A minibinder for the tyrosine recombinase XerC

Our starting design is a 65-residue minibinder with three helices, and it sits against a patch of helices and loops on XerC, a site-specific DNA recombinase from Pseudomonadota. The structures and the effects on binding are all computed, so treat them as informed guesses that no experiment has checked.

The target sequence: MNSSDPVVSPLRQRMLDDMRMRKLGAKTQTGYVRGVRRFAAFLGRSPDTASAEDLRRFQLDLVDQGATPATINSTLSALKFFFDVTLGQGELMAKVQSVRTPTRLPVVLSPEEVARLIAAAANIKHRTALAVAYGAGLRASEVCALKVGDVDSQRMVLRVEQGKGRKDRYALLPPVLLEQLRAWWRVAHAQGKMLPGGWLFPGLDPMDPLSPRQLNRAIHAAAEDARIDKRVSMHTLRKRLANPSGVRVMPLRS

The starting binder: MTKEEKVEEIMRGLDNQPLDQLPSPEDRAEFLIRFFKENLSPEEAKEKLEVLEEVLKRVREKKAQ

Structure prediction before any mutation:
């Protein structure tokens, strides 16, 4: 027995294997191990014995110790991976809630930056999807859920399904966006991607929609290609500088 | 989703024709059936053709009343 050698518990090794199989980056893997170790130290016993109440108390302890929202969220991400993937106990994490990042001034793109970003999209599908998100103010998940039948060219609106128990909402459809949608439809139809009554933005298989993950990757790549030095996300694209529609930009902080 | 559920989802989507100037639902289904037969392997096309052939049948039945 060599007490000077590092010892990796079977549970820690199982978690490391799970992260490697999912190709998580080296920094993420280090952070996840640290987060689970922090929880184990709090608990005083093996973390696989934890209850939902133990997790609630741990979250409160992080808050009481003054941990930043970023630290809290990264620690909770580590625990979510551990319980969902390594232990198969995803229900324990169902009650855990991310702490909001402290409010700071939002990243807002100028109309010129938005035009460059959208133009830099790798293909007409992604370009058109980003144009819809911007022009109609839709979230990534809402864009991906659109069907051809949700475009109402007579009323000039997009129908946006809200989910169970909620009424649909309608977004205004700018005339220029309608023409972009028609151009996209013709290209996609020629490619065998436009099922009758199907997704407005199909994935690789026309039976499936473009995923929000794929769309998020597309905007990140477009921002890089357009050399936009700001952190850009689908949320950023929905934001607008102050304009006649009443959207306000929060002031810069000193 | 089952094949039947996929067909029903497509048929519900056809109740709205929101991009005016589109070809008819029948023409669109016929085009896709040809496209899949010409461009996909039989294995890749099998489920898609089963769904689209049923959609085309129902579209033709609705047209005939």
């Amino acid at each position: 027995m060599n007490s000077s050698d590092p010892v990796v518990s079977p549970l820690r090794q199982r978690m490391l294997d799970d992260m490697r199989m999912r190709k998580l980056g080296a920094k993420t893997q280090t952070g996840y191990v640290r987060g689970v170790r922090r929880f184990a130290a709090f608990l005083g016993r093996s973390p696989d014995t934890a209850s939902a109440e133990d997790l609630r108390r741990f979250q409160l302890d992080l808050v009481d110790q003054g941990a930043t929202p970023a630290t809290i969220n990264s620690t909770l991400s580590a625990l979510k991976f551990f319980f969902d993937v390594t232990l198969g106990q995803g229900e324990l994490m169902a009650k855990v809630q991310s702490v909001r990042t402290p409010t700071r001034l939002p990243v807002v793109l100028s109309p010129e930056e938005v035009a460059r970003l959208i133009a830099a999209a790798a293909n007409i599908k992604h370009r058109t999807a980003l144009a819809v998100a911007y022009g109609a103010g839709l979230r990534a998940s809402e864009v991906c859920a659109l069907k051809v039948g949700d475009v109402d060219s007579q009323r000039m609106v997009l129908r946006v399904e809200q989910g169970k128990g909620r009424k649909d909402r309608y977004a205004l459809l700018p005339p220029v966006l309608l023409e972009q949608l028609r151009a996209w439809w013709r290209v996609a139809h020629a490619q065998g991607k436009m099922l009758p009554g199907g997704w407005l933005f199909p994935g690789l298989d026309p039976m499936d929609p473009l995923s929000p993950r794929q769309l998020n990757r597309a905007i990140h790549a477009a921002a890089e290609d357009a050399r936009i030095d700001k952190r850009v996300s689908m949320h950023t694209l929905r934001k607008r500088l102050a304009n006649p529609s009443g959207v306000r930009v929060m002031p810069l902080r000193s | 989703m089952t094949k039947e559920e996929k067909v029903e989802e497509i048929m519900r989507g056809l109740d709205n024709q929101p991009l005016d100037q589109l070809p008819s639902p029948e023409d669109r289904a016929e085009f896709l059936i040809r496209f899949f037969k010409e461009n996909l392997s039989p294995e890749e096309a099998k489920e898609k053709l089963e769904v689209l052939e049923e959609v085309l049948k129902r579209v033709r039945e609705k047209k005939a009343q």

In the binder's first helix, E9 forms a salt bridge with the target's K147, while I10 and L14 rest against target P196. The following binder loop, from P18 to P23, runs past target V151, S153, R182 and W185. The second helix brings R28, F31, L32, F35 and F36 to a surface extending from target W185 to P206, and the third places K48 and V51 near target M207. Each variant is compared with the template, meaning the best design so far.

Variant 1. We begin with I10->T in the first helix, where the isoleucine leans on target P196. This variant should bind the target far less tightly than the template. The prediction no longer settles on a reliable placement for the binder, so there are no new contacts to read. Threonine is smaller and more polar than isoleucine, and it may weaken either the nonpolar contact with the proline or the binder's own helical packing.

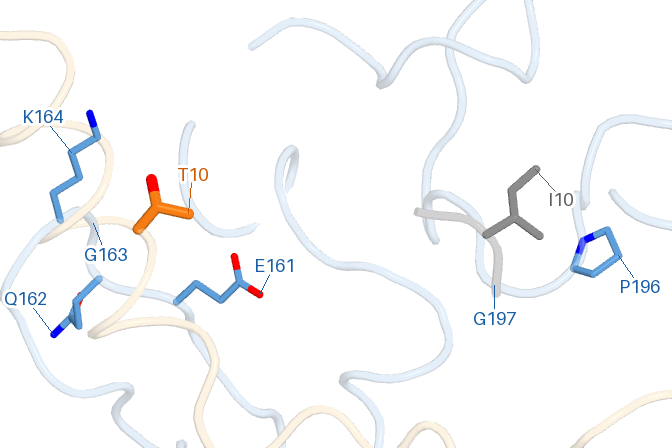
I10->T, laid onto the template's pose near target P196 and G197, with the old side chain in gray, the new one in orange and target residues in blue. Only one of the repeated predictions is pictured each time, with dashes for its possible hydrogen bonds; the discussion ignores those that don't recur across predictions.

Variant 2. Next is R28->Q in the second helix, where the arginine lies against target W185 and P196. The predicted effect on affinity is strongly beneficial, and this becomes the template. Glutamine touches the same residues, and binder P18 and D20 each lose a hydrogen bond to target S153, so the contacts alone don't explain the gain. One possibility is that a shorter, neutral side chain is easier to bury between a tryptophan and a proline than a long, charged one.

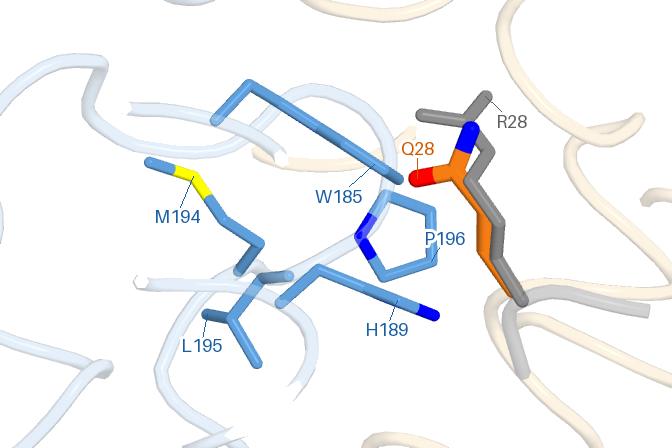
R28->Q beside target W185, H189 and P196.

Variant 3. In the third helix we have K57->R, at a lysine that makes no consistent contact with the target. In the model, this leaves us with about as good a binder, and the template stays. Arginine makes no lasting contact either. Exchanging one positive side chain for another away from the interface presumably gives the target little to notice.

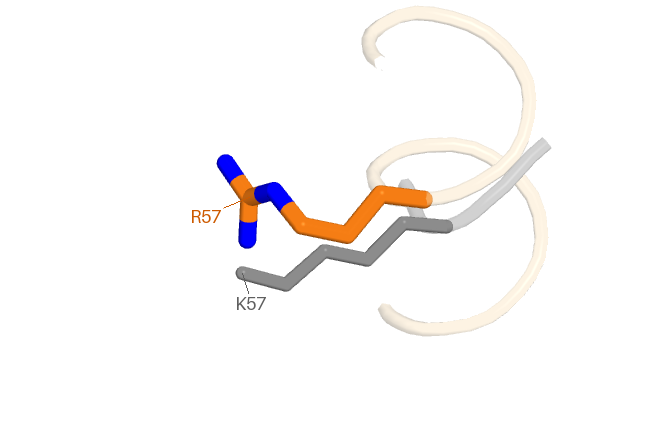
K57->R, with no target residue close enough to be drawn.

Variant 4. Back in the second helix, the substitution is F31->L, and the phenylalanine ring lies against target H189. The change is predicted to strongly disfavor complex formation, so we drop it. The binder's position on the target becomes uncertain. Leucine is still hydrophobic, but it is smaller and has no flat aromatic face, which suggests that greasiness alone is not enough beside this histidine.

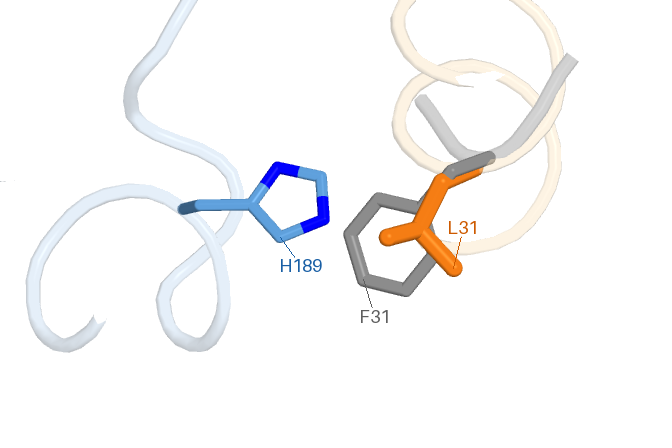
F31->L, laid onto the template's pose next to target H189.

Variant 5. Now take L14->F in the first helix, where the leucine meets target P196 and G197. We expect this variant to bind much less tightly than the template, and it is set aside. Again, no dependable arrangement of the complex emerges. A proline and a glycine make a surface close to the target's backbone, and a bulky, rigid ring may not fit where the leucine does.

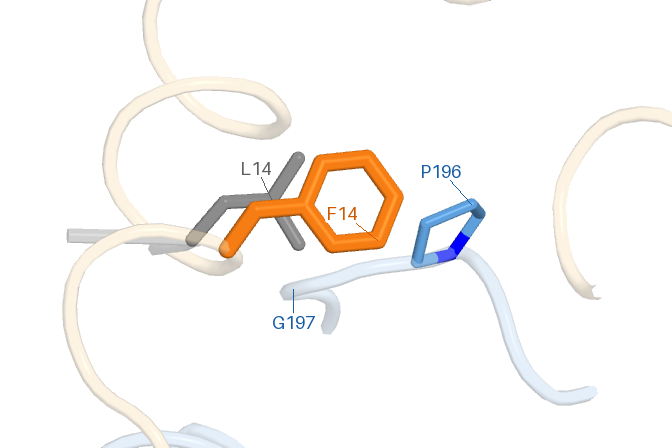
L14->F, laid onto the template's pose near target P196 and G197.

Variant 6. We return to position 28 with Q28->M, replacing the glutamine that touches target W185 and P196. The computed effect on affinity is detrimental, so glutamine stays. Methionine keeps both neighbors and also reaches target M194, while binder I10 regains a contact with P196. The added contacts don't account for the loss. Taken with the arginine result, this hints that the site suits a side chain that is polar but uncharged.

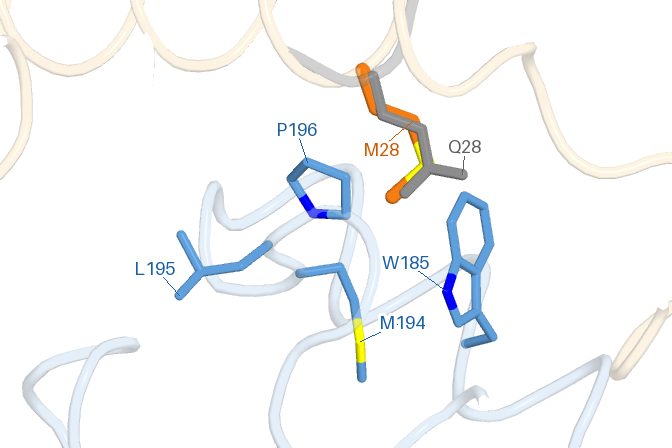
Q28->M among target W185, M194, L195 and P196.

Variant 7. Moving to the binder's loop, we have L19->F, where the leucine sits against target V151 and W185. The substitution is predicted to give a much stronger binder, and it joins Q28 in the template. Phenylalanine gives up W185 but contacts target V148, V151, L178, L181 and R182, and its backbone hydrogen bonds to the backbone of V151. Next door, binder P18 gains contacts with target G149 and D152 and a backbone hydrogen bond with S153. Binder N16 loses touch with target G149, and E9 nestles less closely against K147. The likely explanation is that the ring fills a largely hydrophobic pocket that leucine only partly occupies, holding the loop where the two backbones can pair.

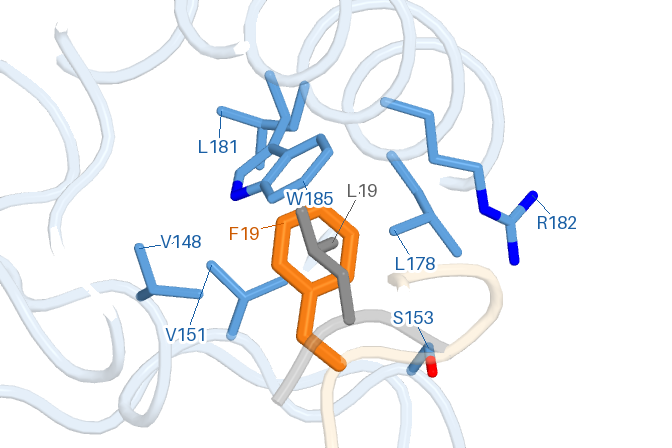
L19->F among target V148, V151, L178, L181, R182 and W185.

Variant 8. In the third helix comes L52->I, at a leucine that only grazes target L195 and P196. This likely works strongly against complex formation, and the template is unchanged. Isoleucine does contact L195, and binder Q21 gains a hydrogen bond to target R182, but binder P18 loses its contact with G149 and D20 rests less closely on S153. These modest shifts hardly explain so large a drop. Because isoleucine branches right next to the backbone, it may disturb how the binder's helices fit together.

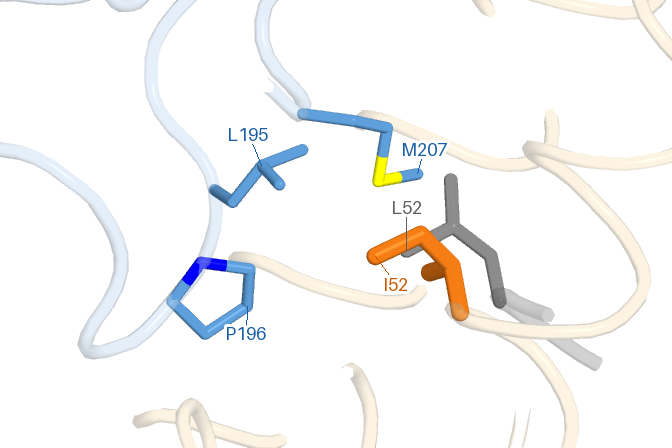
L52->I near target L195, P196 and M207.

Variant 9. Next we consider F36->H in the second helix, where the phenylalanine rests on target P206. The variant should bind far more weakly than the template, so it goes no further. The model cannot place the binder with any assurance. Histidine keeps a ring, but a smaller and more polar one, which is probably a poorer partner for the nonpolar face of a proline.

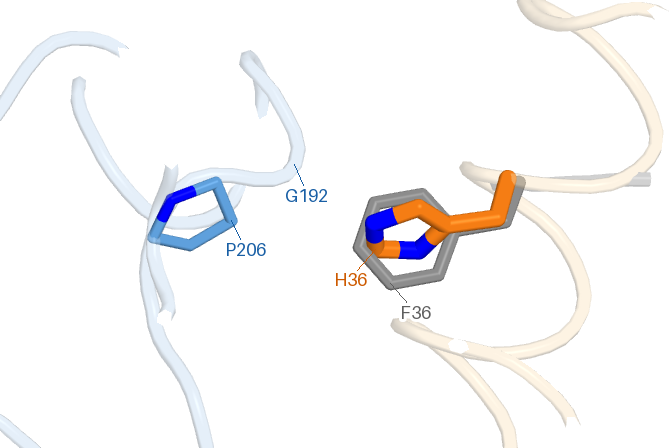
F36->H, laid onto the template's pose near target G192 and P206.

Variant 10. Here is F31->V, again at the phenylalanine that faces target H189. The expected effect on affinity is strongly detrimental, and we keep phenylalanine. Valine still touches H189, while binder D20 loses its close fit against target S153. As with leucine, a smaller aliphatic group seems unable to stand in for the ring, and valine is also less at home in a helix.

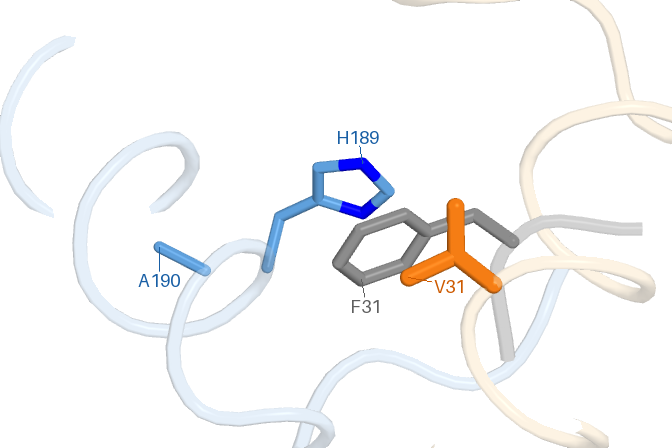
F31->V beside target H189 and A190.

Variant 11. K57->R comes up again, now on the template carrying F19, and the lysine still has no regular partner on the target. The prediction is an essentially equally good binder, so lysine remains. Arginine again finds nothing to hold on to, which fits the idea that this position lies outside the interface.

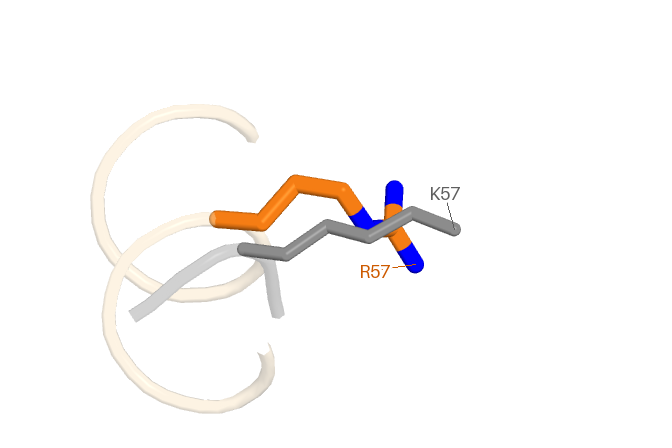
K57->R, with no target residue near enough to appear.

Variant 12. We turn to F31->Y, which adds a hydroxyl to the ring lying against target H189. This likely disfavors complex formation, though less severely than leucine or valine, and it is not carried forward. Tyrosine keeps H189, touches target A190 and hydrogen bonds to its backbone, while binder D20 again loses its snug contact with S153. Keeping the ring may limit the damage, but the new hydrogen bond perhaps fails to repay the cost of taking the hydroxyl out of water.

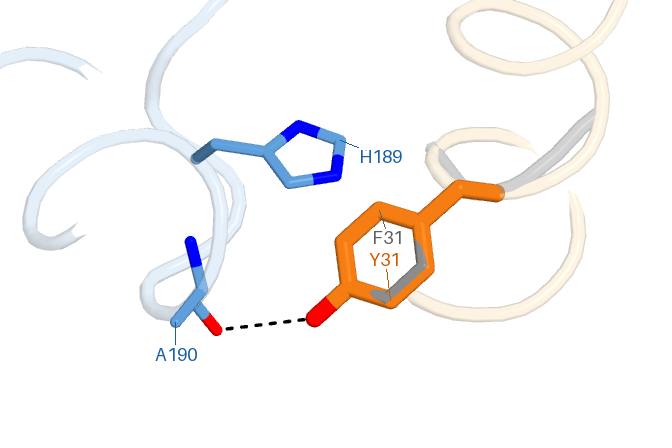
F31->Y beside target H189 and A190.

Variant 13. In the loop we have P18->Q. The proline touches target G149 and D152, and its backbone hydrogen bonds with S153. This variant should bind about as well as the template, which stays as it is. Glutamine loses G149 but keeps D152 and the hydrogen bonds to S153. Those bonds come from the binder's main chain, which is probably why the side chain can change with little consequence.

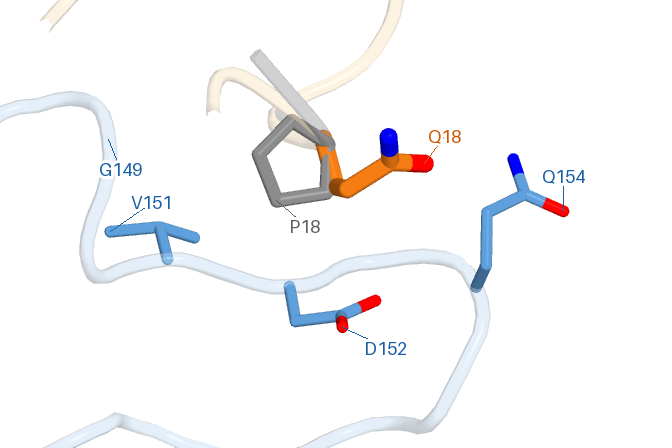
P18->Q near target G149, V151, D152 and Q154.

Variant 14. Now F31->W puts a larger ring system in place of the phenylalanine at target H189. No real effect on affinity is expected, and the template keeps phenylalanine. Tryptophan holds on to H189 and extends to target A190 and G192. Across the substitutions here, the inference is that this position needs a broad, mostly nonpolar aromatic face, and that extra reach adds little.

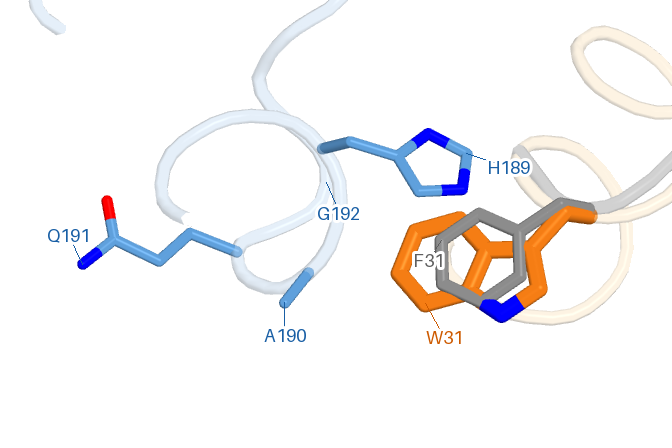
F31->W alongside target H189, A190, Q191 and G192.

Variant 15. One helical turn along is F35->W, where the phenylalanine lies over target Q191 and G192. This leaves the design a much weaker binder in the prediction, so it is dropped. Tryptophan keeps both contacts and hydrogen bonds to the backbone of target A190, but the binder's loop shifts. Binder N16 now touches and hydrogen bonds to target G149, and P18 trades D152 for V148, while D20 loses its side-chain hydrogen bond and close contact with S153. The bigger ring may nudge the whole binder, at a cost to the loop's fit.

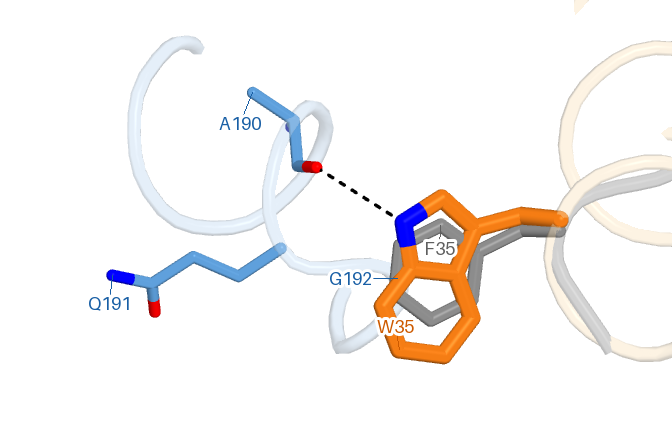
F35->W near target A190, Q191 and G192.

Variant 16. In the loop again, we have D20->F. The aspartate lies against target S153, hydrogen bonds to it through both side chain and backbone, and forms a salt bridge with target R182. The substitution likely disfavors complex formation by a wide margin, and aspartate is retained. Phenylalanine rests against R182 and W185, but the salt bridge and hydrogen bonds are gone, and binder Q21 loses its contact with R182. Nonpolar contact appears to be a poor replacement for those polar interactions.

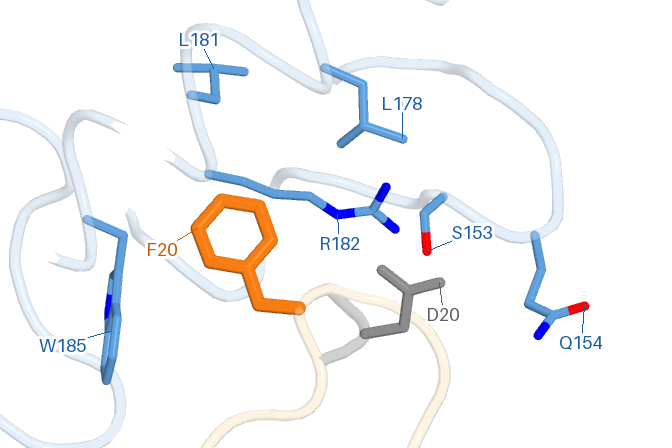
D20->F among target S153, R182 and W185.

The best design overall carries R28->Q and L19->F. It is predicted to bind much more strongly than the starting design, with a confidently modelled interface.

The final binder: MTKEEKVEEIMRGLDNQPFDQLPSPEDQAEFLIRFFKENLSPEEAKEKLEVLEEVLKRVREKKAQ

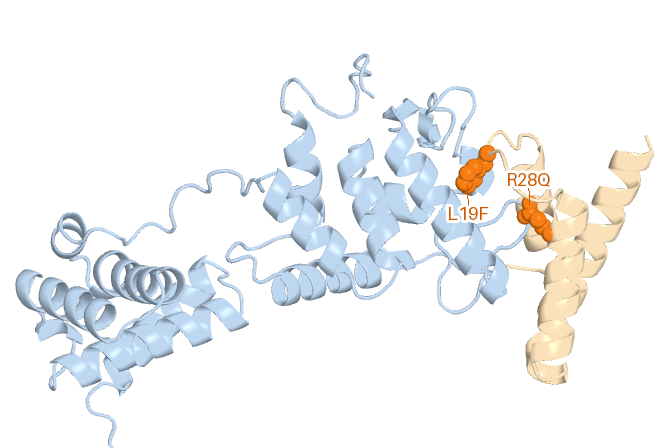
The whole final complex, with the target in pale blue, the binder in pale orange and the side chains changed from the start as orange spheres.

So what does this target want from a binder? In the loop, the predictions favor phenylalanine at binder position 19, filling the pocket lined by target V148, V151, L178 and L181. Beside it they favor aspartate at 20, engaging target S153 and R182, and a backbone that pairs with the target's, with either proline or glutamine at 18.

In the second helix, they favor neutral, polar glutamine at 28 against target W185 and P196, phenylalanine or tryptophan at 31 against H189, and phenylalanines at 35 and 36 over G192 and P206. Binder I10, L14 and L52 are best kept as they are, while position 57 accepts lysine or arginine. The salt bridges from binder E9 and K48 to target K147 and D205 persist, but their importance is untested.

The predictions argue against smaller aliphatic groups or tyrosine at 31, larger rings at 14 and 35, polar replacements at 10 and 36, and giving up the aspartate at 20 for a hydrophobic ring. They also caution against judging by added contacts, since several variants gain contacts or hydrogen bonds and are still expected to bind more weakly.